The target is an HU domain-containing protein from Bacteroides, with this sequence: MATSMNYSVVARKNPSKKDEPSKYYALAQASGELDFDEMCEAITGRTTCTETDVRAALAGIIYEAKRALKAGRIVRLGDLGSMQMGVSSKGVEKAEDFTASMIKKSRVNFRPGKGLTDITKTMAYTRVLTRSLQTPGTGGSGSEGGGSGSGEGGLEEDPLG

Its binding site spans a helical surface, a threonine-rich loop and neighbouring strands, mixing small, hydrophobic and charged side chains. All structures and binding effects here are computational predictions, with no experimental measurements behind them.

The starting design is a 91-residue minibinder: GPLTAEDVQALVQFIAAFLQGKPESLEEAKEEVRRVTRERMASDPSITLEEFKEMSRQKVASLLQIFEVFAPARRIAAAEREFYRFISEVQ

Binder helix 3 supplies most of the starting interface, from K59 beside target D53 to F70 beside the target's strands. Each design is made from the best one so far, called the parent, and compared with it.

The first design combines L63Q and I66T, and the predicted effect on binding is strongly negative. In the parent, binder L63 rests against target D53, while binder I66 nestles among target I43, C49, V54 and A57. The variant cannot be placed reliably on the target. Making both helix 3 side chains polar probably sacrifices hydrophobic packing, though their effects cannot be separated.

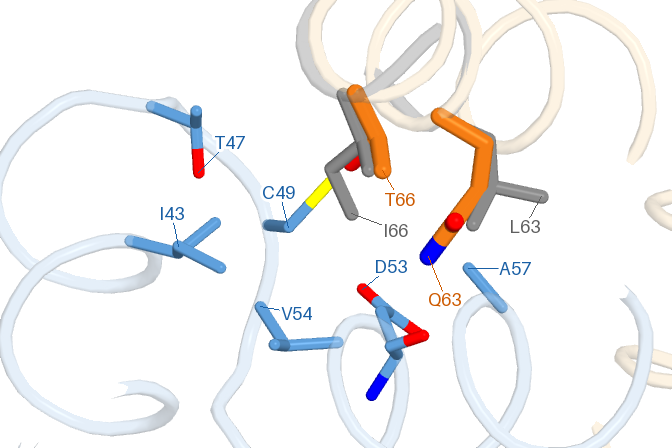
L63Q and I66T are overlaid on the parent's pose near target I43, C49, D53, V54 and A57, with old side chains gray, new ones orange and target residues blue. Each close-up shows one of several predicted models, with close polar atoms joined by dashes; the discussion ignores those that don't recur across predictions.

In this model, S62H appears to leave the binder worse at binding the target. The helix 3 serine touches target T48 and hydrogen-bonds to it. No dependable pose emerges with histidine, whose ring may be too bulky for this close approach to the loop.

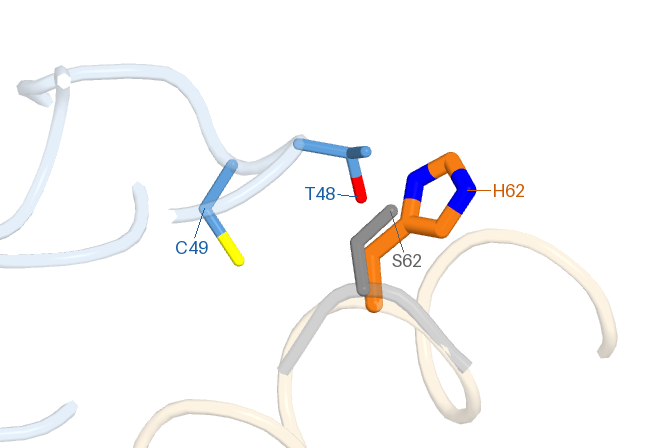
S62H is shown beside target T48 and C49.

Judged against the parent, F70V reduces predicted binding. At the end of helix 3, the phenylalanine lies against target I61, L77 and L80, and its backbone hydrogen-bonds to that of target G78. The variant's placement is uncertain, but valine is plausibly too short to cover this hydrophobic patch.

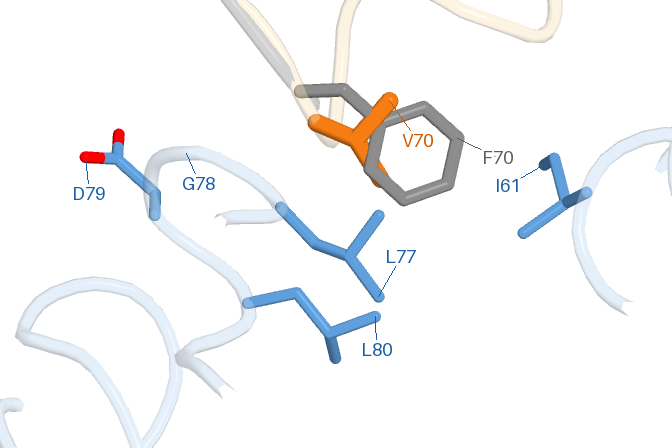
F70V is shown with target I61, L77, G78 and L80.

The variant carrying V69P and F70L is predicted to bind the target far better. Binder P69 keeps the backbone hydrogen bond to target D79, while binder L70 keeps the one to target G78 and still meets target I61, L77 and L80. These unchanged contacts do not explain the gain. Proline may restrain the end of the helix, or leucine may fit more comfortably, but neither can be credited alone. This design becomes the parent.

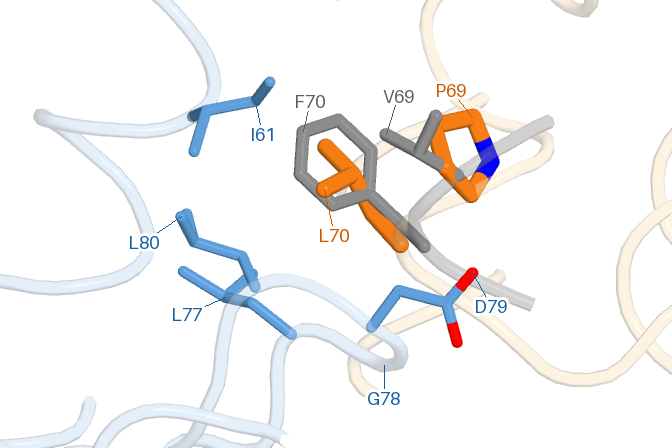
V69P and F70L are shown against target I61 and L77 through L80.

V12A improves computed affinity for the target. On helix 1, the valine touches target A56 and A57, whereas alanine reaches only A56. Nearby, binder V8 now meets target T52, and binder Q13 gains packing against target Y63 and a hydrogen bond to target E64. The smaller side chain seems to let the helix settle so that its neighbours engage. V12A is carried forward with V69P and F70L.

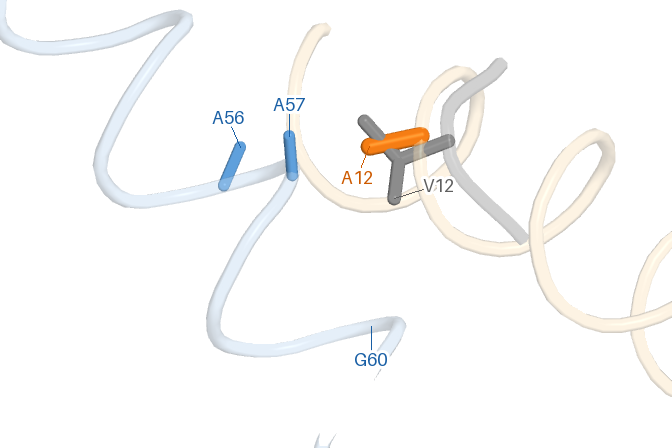
V12A is shown facing target A56, A57 and G60.

In terms of predicted binding, A17R with A71T is a large step backward from the parent. Binder A17, on helix 1, only grazes target E64, and binder A71, in a loop, lies at the fringe of target G78. Although arginine might seem a natural partner for glutamate, the variant yields no trustworthy pose. Crowding at either position is possible, but such faint contacts leave the cause open.

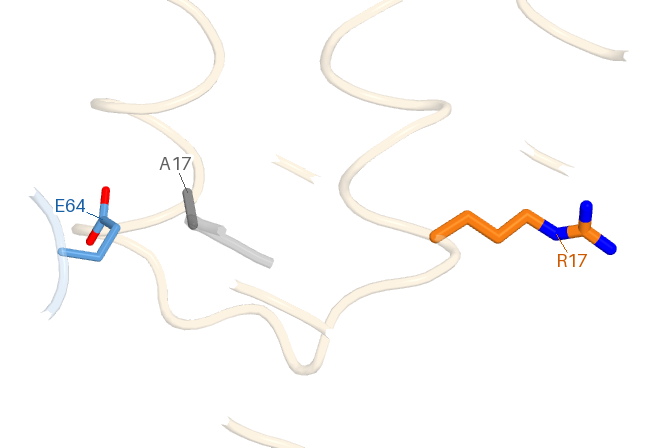
A17R is overlaid on the parent's pose near target E64.

The predicted effect of I66R on binding is strongly negative. The parent's isoleucine sits against target C49, V54 and A57, and the variant has no well-defined position on the target. A long, charged side chain is likely a poor match for this nonpolar surface, a reading consistent with the earlier design containing I66T.

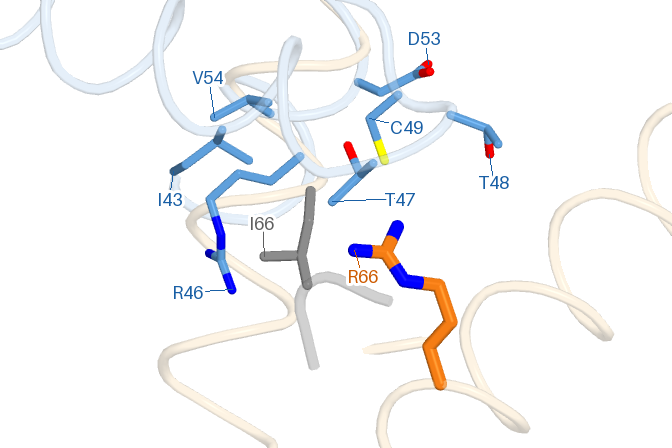
I66R is overlaid on the parent's pose among target I43, R46, C49, D53 and V54.

In this model, A16V appears to leave the binder much worse at binding the target. The helix 1 alanine lies against target G60 and E64. Valine keeps both and adds target I61, yet binder V8 loses target T52, and binder Q13 loses target Y63 and E64. Because glycine lets a neighbouring helix approach closely, extra bulk opposite it may wedge helix 1 away, undoing the contacts that came with V12A.

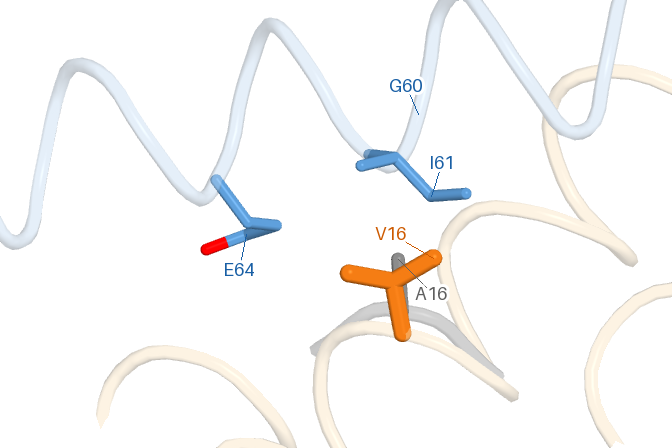
A16V is shown opposite target G60, I61 and E64.

The effect of K59E, judged against the parent, is a large reduction in modelled binding. The helix 3 lysine lies along target D53 and forms a salt bridge with it. The variant cannot be positioned with confidence, but the likely explanation is that glutamate turns this attraction into repulsion between negative charges.

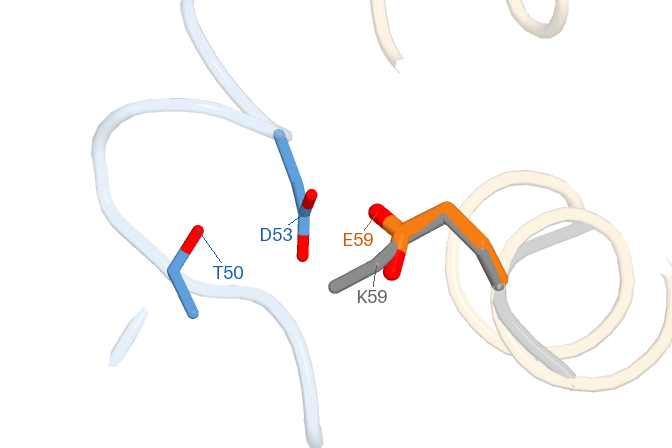
K59E is overlaid on the parent's pose beside target T50 and D53.

The A16L variant is expected to bind the target far worse. Leucine stays in touch with target E64 but trades target G60 for I61. Binder A12 shifts from target A56 to A57, binder V8 leaves target T52, and binder Q20 exchanges its hydrogen bond to target E64 for one to the backbone of target R76. As with valine, the larger side chain appears to displace helix 1.

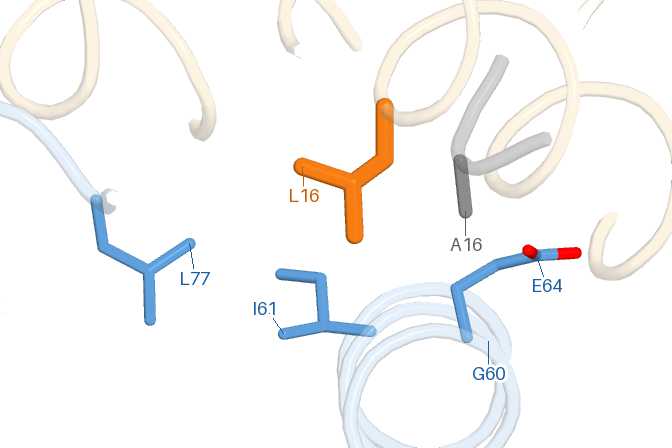
A16L is shown with target G60, I61, E64 and L77.

L70V greatly weakens computed affinity for the target. Valine retains contact with target L77 and the backbone hydrogen bond to target G78, but no longer reaches target I61 or L80. Binder Q13 also loses target Y63 and E64, and binder Q20 loses its packing against that glutamate. Together with F70V, this suggests that position 70 needs enough length to span the hydrophobic patch.

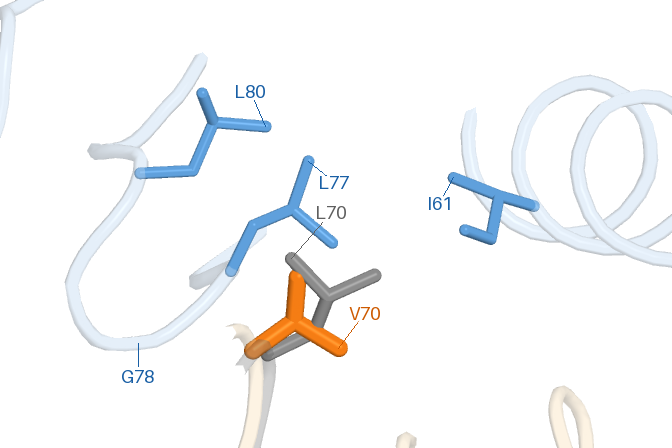
L70V is shown with target I61, L77, G78 and L80.

In terms of predicted binding, pairing A16L with E28L falls far behind the parent. Binder L16 again swaps target G60 for I61, and the contacts of binder V8, A12 and Q13 are disturbed. On helix 2, the salt bridge from binder E28 to target R67 gives way to a glancing leucine contact. New contacts from binder Q20 to target R76 and binder Q65 to target T48 do not compensate. Since A16L alone causes a large loss, the cost of E28L remains unclear.

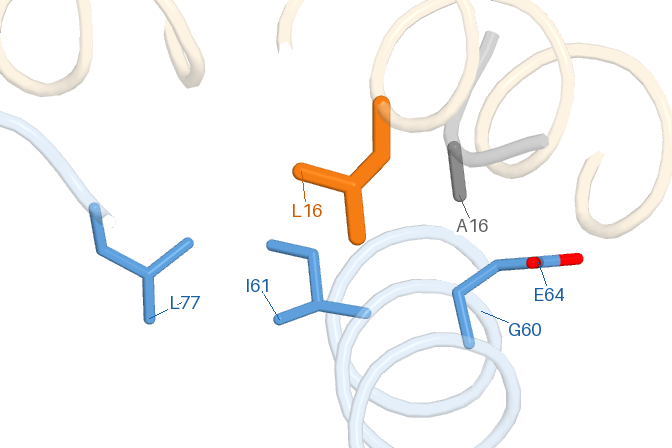
A16L, from the paired design, is shown near target G60, I61, E64 and L77.

The combined effect of V8R and A17Y on binding is predicted to be strongly negative. In the parent, binder V8 rests on target T52 and D53, while binder A17 just brushes target E64. The variant gives no reliable complex. Both substitutions enlarge helix 1 side chains and may obstruct its approach, but either or both could be responsible.

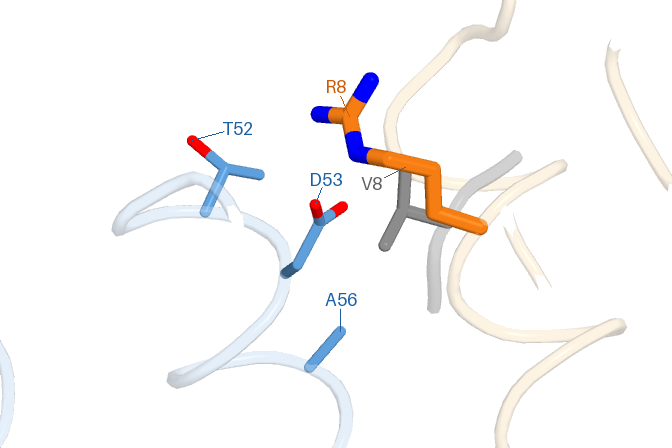
V8R is shown near target T52, D53 and A56.

In this model, S25N with L70F appears to leave the binder worse at binding the target. On helix 2, asparagine preserves the serine's hydrogen bond to target E64 and adds packing and a hydrogen bond with target R67. Phenylalanine has the same partners as leucine, while binder V8 loses target T52. The result fits a preference for leucine at position 70, although S25N prevents a clean comparison.

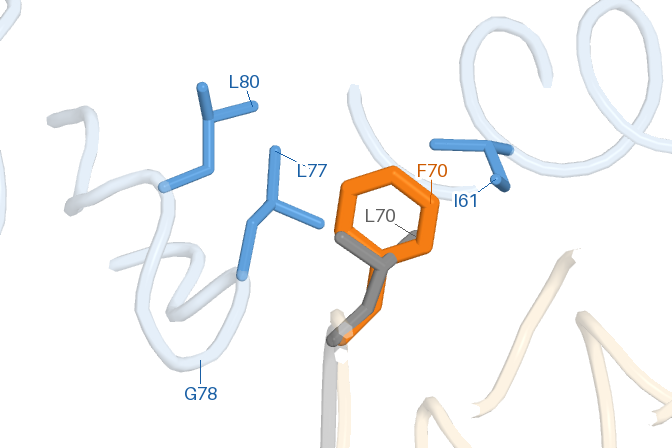
L70F is shown against target I61, L77, G78 and L80.

The effect of Q20F on predicted binding, judged against the parent, is an improvement. The helix 1 glutamine touches target E64 and hydrogen-bonds to target E64 and R73. Phenylalanine gives these up to lie against target L77, and binder S62 gains packing against target T48. Exposed hydrogen bonds compete with water, so covering more of the hydrophobic patch may be worth more than keeping them. The substitution is retained.

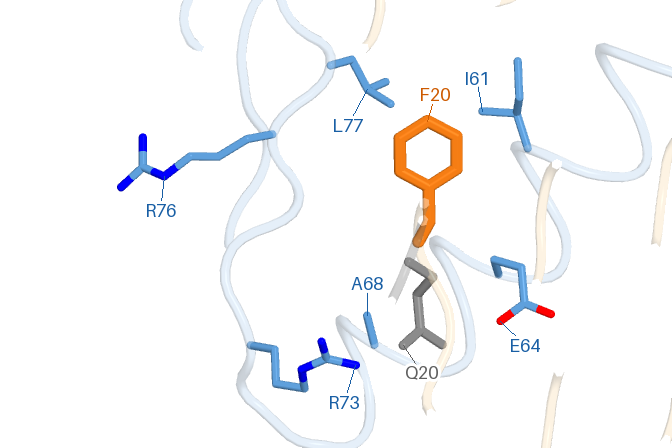
Q20F is shown among target I61, E64, R73 and L77.

The best design overall carries V12A, Q20F, V69P and F70L. Its interface is modelled with confidence, and it is predicted to bind far better than the start. Its sequence is: GPLTAEDVQALAQFIAAFLFGKPESLEEAKEEVRRVTRERMASDPSITLEEFKEMSRQKVASLLQIFEPLAPARRIAAAEREFYRFISEVQ

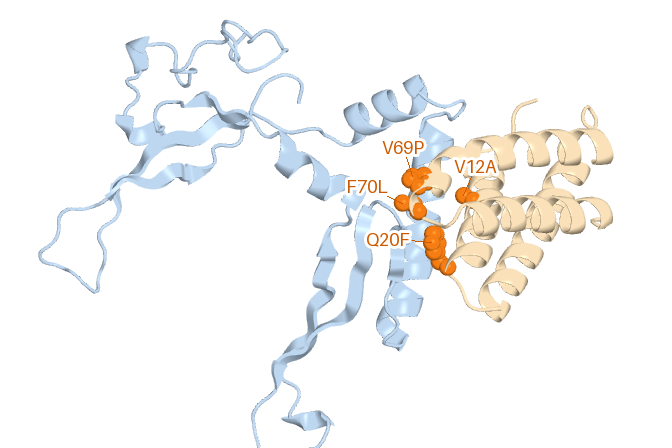
The final complex shows the target in pale blue and the binder in pale orange, with the V12A, Q20F, V69P and F70L side chains as orange spheres.

Against this target, the predictions favor a binder whose helix 3 combines hydrophobic packing with well-placed polar groups. Binder I66 covers target C49, V54 and A57, and binder L70 spans target I61, L77 and L80. Binder P69 and L70, favored as a pair, also make backbone hydrogen bonds to target D79 and G78. Earlier in that helix, the preference is for a positive charge at position 59, opposite target D53, and a small hydrogen-bonding side chain at 62, beside target T48.

On helix 1, the predictions favor alanine at positions 12 and 16, which appears to let binder V8 and Q13 engage, and a hydrophobic ring at 20 against target L77. Binder S25 and E28 supply polar contacts to target E64 and R67, though their individual value is untested. The changes to avoid are added bulk at binder positions 16 or 62, a negative charge at 59, a charged or probably even a polar side chain at 66, and one as short as valine at 70.